The target is a methyltransferase domain-containing protein from Actinomycetota, possibly just one domain of it. The site spans a helix and the strands and loops beside it, and the binder is an antibody Fv.

Target sequence: MAETEGTRTFAVAGTTYDSFMGRYSVPLAALFADAAGVTTGRQAVDVGCGPGALTTVLVERLGADAVLACDPSPSFVQECSARLPGVAVREGRAEELPFADDVADLALAQLVLHFVSDAHRAAQEMARVVRPGGTVAACVWDFANGM

Starting design: VH: QVQLQESGAELVRPGASVKLSCKASGYSFTRSTINWVKQRPGQGLEWIGNIVLIIDDTNYNQKFKDKATLTVDKSSNTAYIQLSSPTSEDSAVYYCTRFKSSNFYWGQGTTLTVSA VL: DIQLTQSPALMSASPGEKVTMTCSASSSVRYIYWYQQKPRSSPKPWIYLTSKLASGVPARFSGSGSGTSYSLTISSMEAEDAATYYCQQYFLDILTFGGGTKLELK

Backbone model:
Amino acid sequence: MAETEGTRTFAVAGTTYDSFMGRYSVPLAALFADAAGVTTGRQAVDVGCGPGALTTVLVERLGADAVLACDPSPSFVQECSARLPGVAVREGRAEELPFADDVADLALAQLVLHFVSDAHRAAQEMARVVRPGGTVAACVWDFANGM
Amino acid sequence: QVQLQESGAELVRPGASVKLSCKASGYSFTRSTINWVKQRPGQGLEWIGNIVLIIDDTNYNQKFKDKATLTVDKSSNTAYIQLSSPTSEDSAVYYCTRFKSSNFYWGQGTTLTVSA
Amino acid sequence: DIQLTQSPALMSASPGEKVTMTCSASSSVRYIYWYQQKPRSSPKPWIYLTSKLASGVPARFSGSGSGTSYSLTISSMEAEDAATYYCQQYFLDILTFGGGTKLELK
Repeated sequence: MAETEGTRTFAVAGTTYDSFMGRYSVPLAALFADAAGVTTGRQAVDVGCGPGALTTVLVERLGADAVLACDPSPSFVQECSARLPGVAVREGRAEELPFADDVADLALAQLVLHFVSDAHRAAQEMARVVRPGGTVAACVWDFANGM
Repeated sequence: QVQLQESGAELVRPGASVKLSCKASGYSFTRSTINWVKQRPGQGLEWIGNIVLIIDDTNYNQKFKDKATLTVDKSSNTAYIQLSSPTSEDSAVYYCTRFKSSNFYWGQGTTLTVSA
Repeated sequence: DIQLTQSPALMSASPGEKVTMTCSASSSVRYIYWYQQKPRSSPKPWIYLTSKLASGVPARFSGSGSGTSYSLTISSMEAEDAATYYCQQYFLDILTFGGGTKLELK
């Protein structure tokens, strides 16, 4: 089933969104981190972090000072930041990440690319913030339905 | 294992600039966020500011913006707070603290006394 | 700019008494952290993410709340619980502390 982008819906209720998405995104986050090669000693950017489901998994594996996160929703940034004080969480769109070049080894986008207006630009930004030889990975809604 | 060790107690005269240190044992300090907190005798905790090293950002509580300067020497894993023009109001215990796992962990504190 | 107000500033409790202290936020926050501090010691982590106990904290402690109203509860006071308790919130790299509640043994 194709999922319609709901940018306005996505921004409407952070807590409601978190309650619904948390049921599925937390189990998925562990699998995604495994597939992306999240291992001790690496540094990661969580693109479109939401309330912090993947961010939490990254902190458990890497430590908070090895994790950066961003989301365009101020409500999600507030939730993720408050949940994970050691993580640098910033407001930002995937198409214009609020981080310097080569700041991390990994850039991960869990269930985000359906919501960006320019997925190619978002991929370019994820590559920009990742060091040469690093990994850019994404996970999408249709992936979860087509399994 | 990361430990936060702060410099020893200081006694200074009003107006004499003072610099307190917080040294981390371990190699992850270069990406850590280091917070500074003030506690006057018998009073509560006041956040002074921090350095968010992973993005090279420094944040100050507006109350301390003209009083405190925060720096880090990455090569020695040491964070510093410099207090300009100290007065008796600056007499306090100064803590450094950082988030690790699920909690903030604190240094032992440095007592600063500004004499008359 | 969020402000945290702790109530009461000072309280006493006898051994075995239930103790409840509050932390009120000037606007909605997501999570509250609690610290225990004894004289001449640095603050110790006590409760994180509103309701989760830090390592080594006795099960008689609990935390609860949401929005602008949070509390720390001791189900049965013990002498070792006499201390000052601070609430704290964290938002976008900024720490905010409450004024503290001093709990004395009666």

Binder residues carry H: for the heavy chain or L: for the light, and target residues have no prefix. Numbering is sequential along each chain, not by an antibody scheme. Structures and outcomes are computed, not measured: each verdict on binding is a prediction from scoring a modeled interface. The starting design is the current lead until a candidate scores above it.

## Candidate 1

In CDR-L1, L:Arg30 forms a salt bridge with Glu79, hydrogen-bonds to Ser75 and lies along the target helix. What does L:Arg30 to His do?

Result: The swap is predicted to be tolerated, and the lead stays. Histidine rests against Ala82 and Arg83, suggesting that the salt bridge is dispensable.

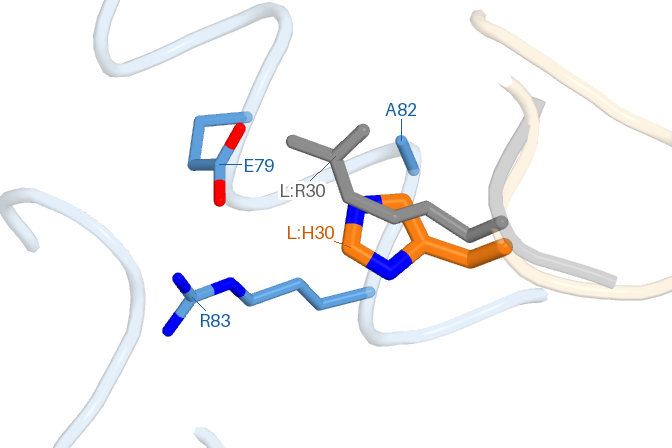
L:Arg30 to His near Glu79, Ala82 and Arg83, with the old side chain (gray) overlaid on the new pose, the new one orange and target residues blue. Throughout, dashed lines are the polar contacts of just the one model drawn; a bond that most other predictions lack is treated as absent in the text.

## Candidate 2

And L:Arg30 to Val, which offers Ser75 and Glu79 no polar group?

Result: It scores about level with the lead and is not kept. Valine touches Gln78 and Glu79, so modest contact with the helix seems sufficient here.

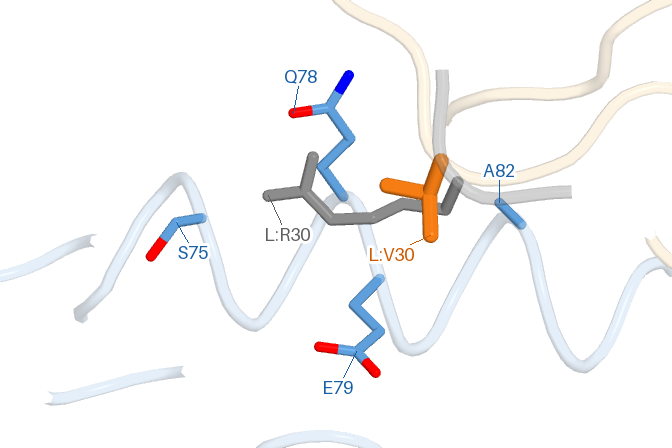
L:Arg30 to Val beside Ser75, Gln78, Glu79 and Ala82.

## Candidate 3

H:Ile55 in CDR-H2 sits against the target's Leu68 and Phe99, while H:Phe99 in CDR-H3 covers Ala64, Pro85 and Gly86. What comes of H:Ile55 to Trp with H:Phe99 to Tyr?

Result: This is a far poorer predicted binder, with no reliable placement on the target. Extra bulk or a new hydroxyl may disturb these nonpolar contacts, but neither swap can be singled out.

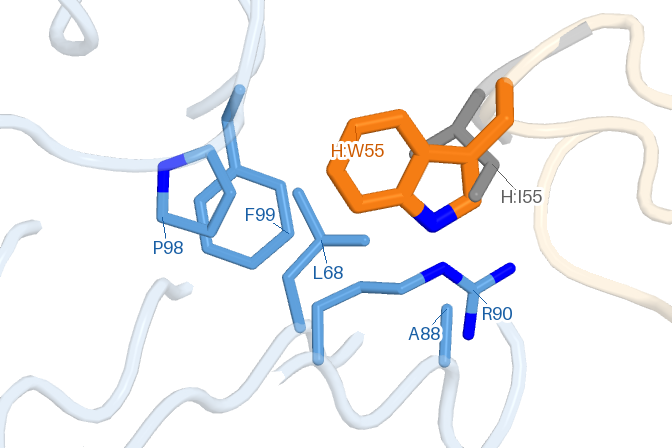
H:Ile55 to Trp, overlaid on the earlier pose near the target's Leu68, Arg90 and Phe99.

## Candidate 4

L:Tyr31 in CDR-L1 hydrogen-bonds to Glu79 and leans on Ala82 and Arg83. How does L:Tyr31 to Leu fare?

Result: It scores below the lead, and its pose is uncertain. Leucine's hydrophobicity may be no substitute for a flat ring with a polar tip.

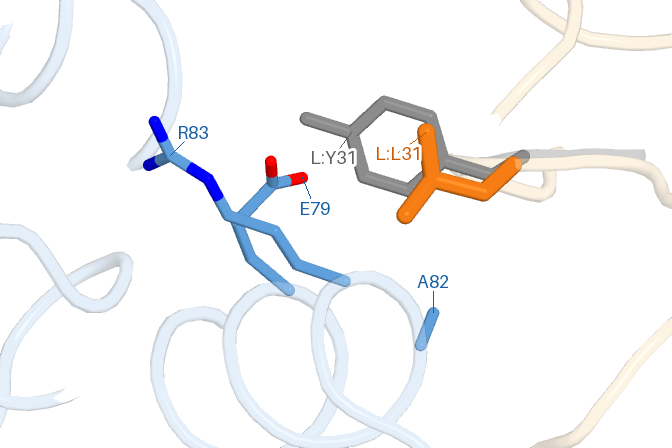
L:Tyr31 to Leu, overlaid on the earlier pose beside Glu79, Ala82 and Arg83.

## Candidate 5

Both of these CDR-L1 positions contact Glu79 and Ala82. What about L:Arg30 to Asn together with L:Tyr31 to Asn?

Result: The pair is predicted to be severely damaging and yields no trustworthy pose. The earlier single swaps point toward loss of the tyrosine, though this candidate cannot separate the two.

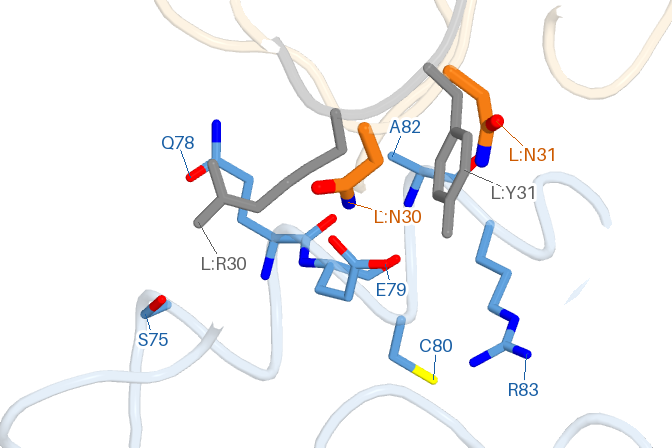
L:Arg30 to Asn and L:Tyr31 to Asn, overlaid on the earlier pose near Glu79, Ala82 and Arg83.

## Candidate 6

In CDR-L3, L:Tyr90 touches Ser81 and Pro85 and hydrogen-bonds to the proline's backbone. What happens with L:Tyr90 to Thr?

Result: Predicted binding hardly changes, and the lead stands. Threonine still meets Pro85, which may be all this position needs.

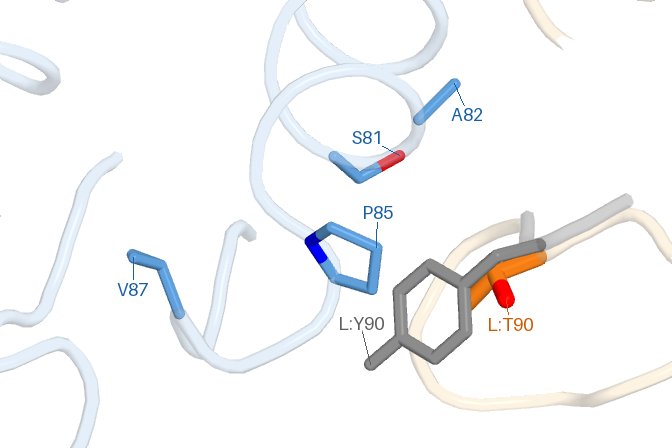
L:Tyr90 to Thr near Ser81 and Pro85.

## Candidate 7

L:Asp93, also in CDR-L3, forms a salt bridge with Arg90. What if L:Asp93 to Asn keeps the shape and removes the charge?

Result: The candidate scores about the same and is not adopted. Asparagine hydrogen-bonds to Arg90, apparently an adequate replacement.

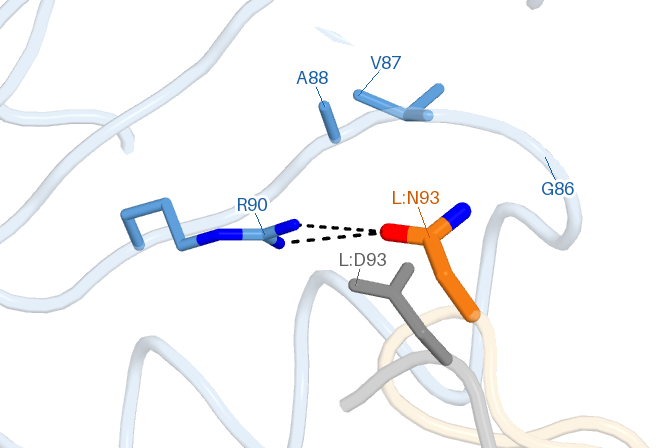
L:Asp93 to Asn beside Ala88 and Arg90.

## Candidate 8

H:Ser32 in CDR-H1 hydrogen-bonds to Asp65, and L:Tyr31 to Glu79. How do H:Ser32 to Thr and L:Tyr31 to Trp fare together?

Result: They make a poorer predicted binder. Threonine finds no stable contact, and tryptophan lies on Pro85 instead of the helix. H:Arg31 also loses its hydrogen bond to Gln43, and H:Arg98 its salt bridge to Asp65. Either larger side chain could be shifting the fit.

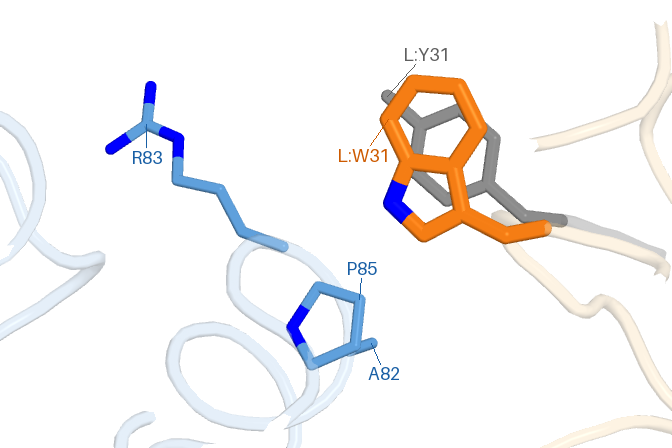
L:Tyr31 to Trp near Ala82, Arg83 and Pro85, with the old binder overlaid on the new pose.

## Candidate 9

H:Arg31 in CDR-H1 hydrogen-bonds to Gln43 and sits near the like charge of Arg131. Where does H:Arg31 to Ser leave the balance?

Result: It scores roughly even, so the lead remains. Serine only grazes Gln43 and Asp65, and relief from repulsion may offset the lost bond.

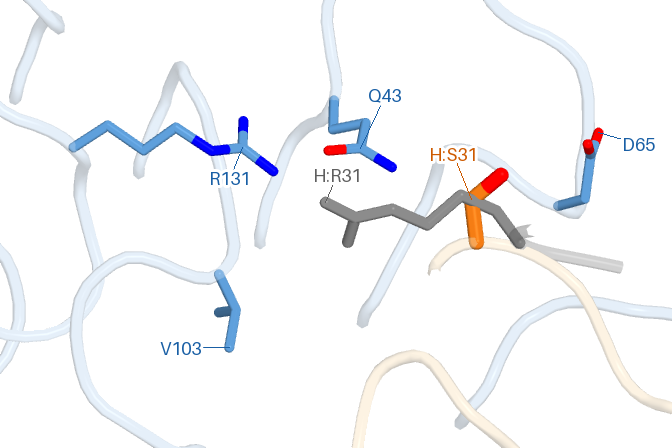
H:Arg31 to Ser among Gln43, Asp65 and Arg131.

## Candidate 10

Return to the ring lying against Glu79, Ala82 and Arg83. What does L:Tyr31 to Thr do, with its hydroxyl on a shorter side chain?

Result: It scores far below the lead and cannot be placed with confidence. A hydroxyl probably achieves little without the ring's reach and surface.

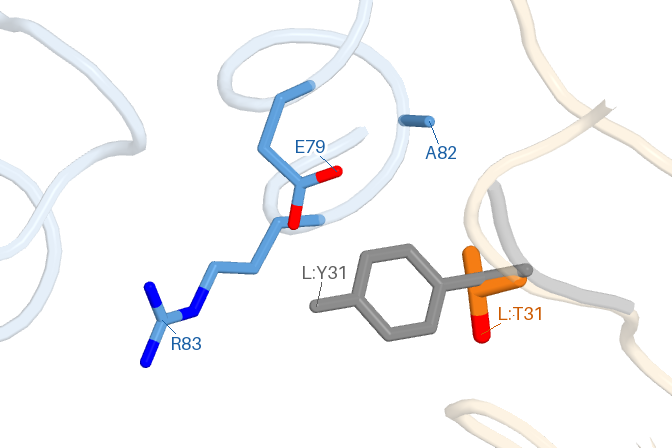
L:Tyr31 to Thr, overlaid on the earlier pose beside Glu79, Ala82 and Arg83.

## Candidate 11

H:Asp57 in CDR-H2 makes its own salt bridge with Arg90. What follows from H:Asp57 to Pro?

Result: The swap is predicted to be highly damaging, and no dependable pose emerges. Proline removes the charge and restricts the backbone, and either could be responsible.

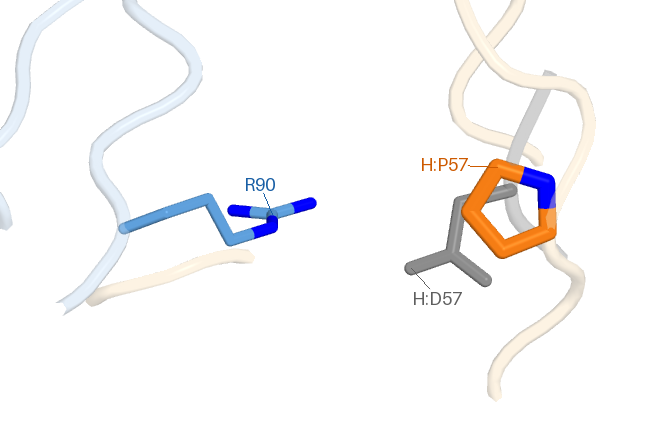
H:Asp57 to Pro, overlaid on the earlier pose by Arg90.

## Candidate 12

H:Ile54 in CDR-H2 touches Leu68, and H:Arg98 in CDR-H3 forms a salt bridge with Asp65. What happens with H:Ile54 to Arg and H:Arg98 to Ile?

Result: This better predicted binder becomes the current lead, carrying both swaps forward. H:Arg54 lies against Asp65 and Leu68 and hydrogen-bonds to the backbone of Ala64, Asp65, Val67 and Gly86. H:Ile98 has no lasting contact, H:Tyr27 gains a hydrogen bond to Asp65, and L:Tyr31 leaves Arg83.

Arginine plausibly suits this spot because its stem preserves packing while its tip donates hydrogen bonds to backbone carbonyls. Still, neither swap is tested alone.

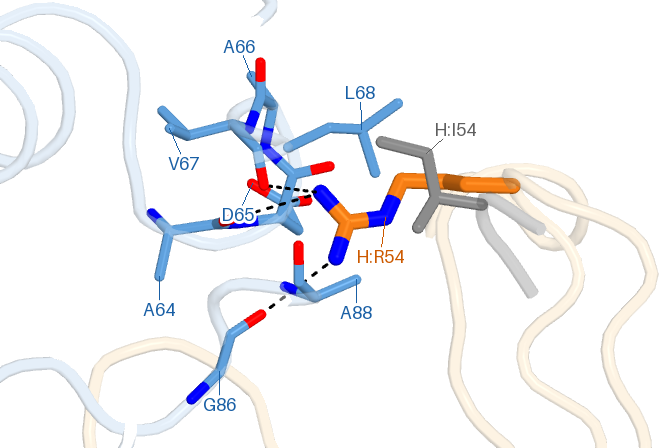
H:Ile54 to Arg among Ala64, Asp65, Val67, Leu68 and Gly86.

## Candidate 13

Consider again the heavy-chain acid paired with Arg90. Does lengthening it by one carbon, H:Asp57 to Glu, matter?

Result: It scores above the current lead and replaces it. The salt bridge persists, while H:Tyr27 loses contact with Asp65. Longer reach may ease the pairing, but the contacts alone do not explain the gain.

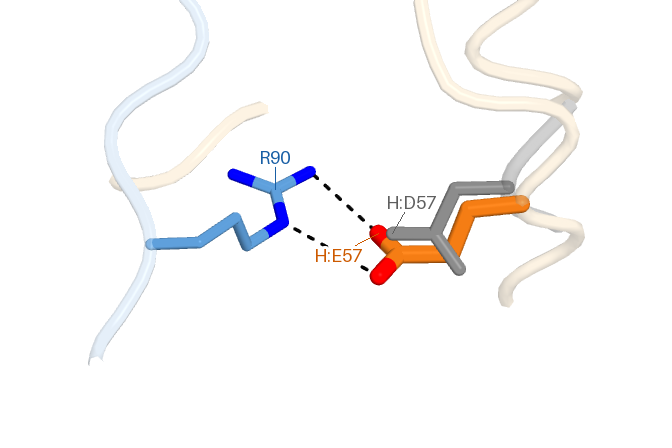
H:Asp57 to Glu beside Arg90.

## Candidate 14

L:Phe91 in CDR-L3 now rests on Gln78 and Ala82. How does L:Phe91 to Leu compare?

Result: The swap is predicted to be advantageous and joins the lead. Leucine keeps both contacts and adds Ser81, while neighboring L:Leu92 reaches Val77. A smaller, branched side chain may let the loop settle more closely onto the helix.

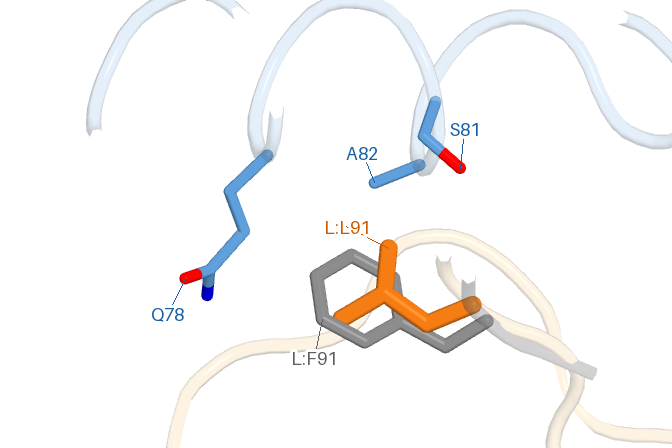
L:Phe91 to Leu beside Gln78, Ser81 and Ala82.

## Candidate 15

H:Arg54 now bonds to the backbone of Ala64 and Gly86 and contacts Asp65 and Leu68, while L:Tyr33 in CDR-L1 just brushes Pro85. What about H:Arg54 to Gly with L:Tyr33 to Leu?

Result: The pair scores far below the current lead. Glycine scarcely reaches Leu68, and leucine makes no consistent contact. Losing arginine's network is the likelier cause, although the light-chain swap may contribute.

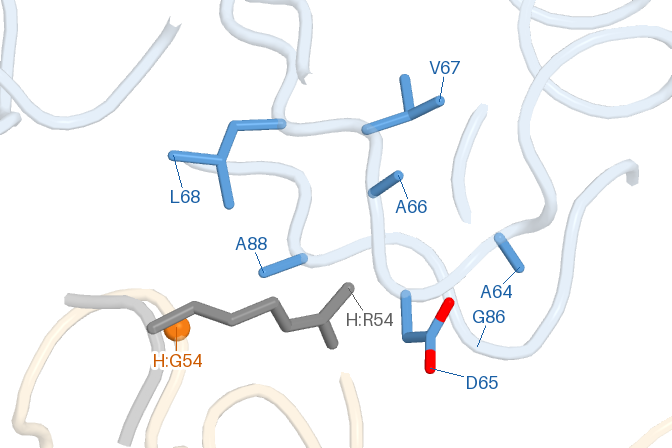
H:Arg54 to Gly near Ala64, Asp65, Leu68 and Gly86.

## Candidate 16

H:Asn103 in CDR-H3 has no regular partner on the target. What does H:Asn103 to Ile change?

Result: It is predicted to be tolerated, and the lead is unchanged. Isoleucine finds no partner either, probably because the position is too far from the target.

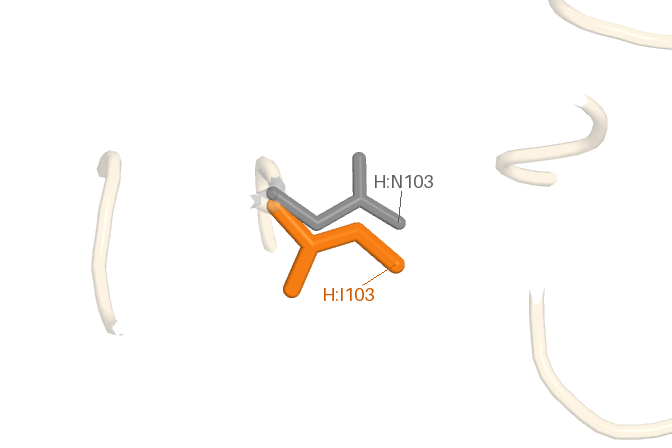
H:Asn103 to Ile, with no target residue near enough to draw.

## What this target wants

The best design is candidate 14, which carries H:Ile54 to Arg, H:Asp57 to Glu, H:Arg98 to Ile and L:Phe91 to Leu. It is a far better predicted binder than the start, with a confidently modeled interface.

Final design: VH: QVQLQESGAELVRPGASVKLSCKASGYSFTRSTINWVKQRPGQGLEWIGNIVLRIDETNYNQKFKDKATLTVDKSSNTAYIQLSSPTSEDSAVYYCTIFKSSNFYWGQGTTLTVSA VL: DIQLTQSPALMSASPGEKVTMTCSASSSVRYIYWYQQKPRSSPKPWIYLTSKLASGVPARFSGSGSGTSYSLTISSMEAEDAATYYCQQYLLDILTFGGGTKLELK

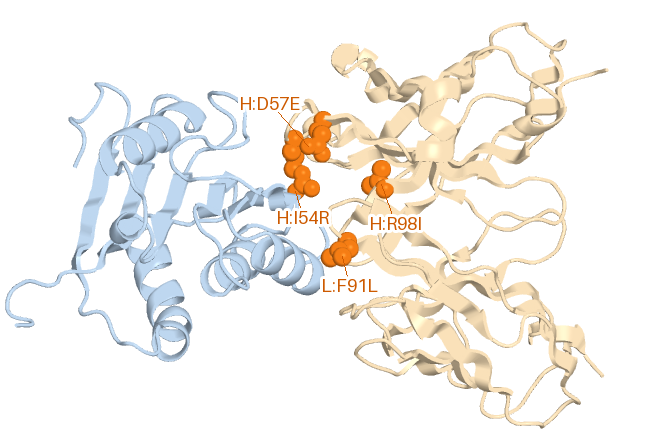
The final complex, with the target pale blue, the binder pale orange and the changed side chains as orange spheres.

On the heavy chain, the predictions favor a long hydrogen-bond donor, H:Arg54, at the backbone of Ala64 and Gly86, though it arrives only together with H:Ile98. They also favor an acid facing Arg90, with H:Glu57 preferred to aspartate. Nonpolar H:Ile55 covers the target's Leu68 and Phe99, H:Phe99 covers Pro85 and Gly86, and H:Lys100 pairs with Asp65.

On the light chain, they favor aliphatic packing on the helix from L:Leu91 and L:Leu92. They also favor keeping L:Tyr31, which ends up against Pro85, since every candidate replacing it scores below its lead. In the starting design, L:Arg30, L:Tyr90, L:Asp93 and H:Arg31 accept the single swaps tried.

The predictions argue against proline in place of the H:Glu57 acid. On the less certain evidence of paired swaps, they also discourage stripping H:Arg54 of its side chain, or enlarging H:Ile55 and H:Phe99 together.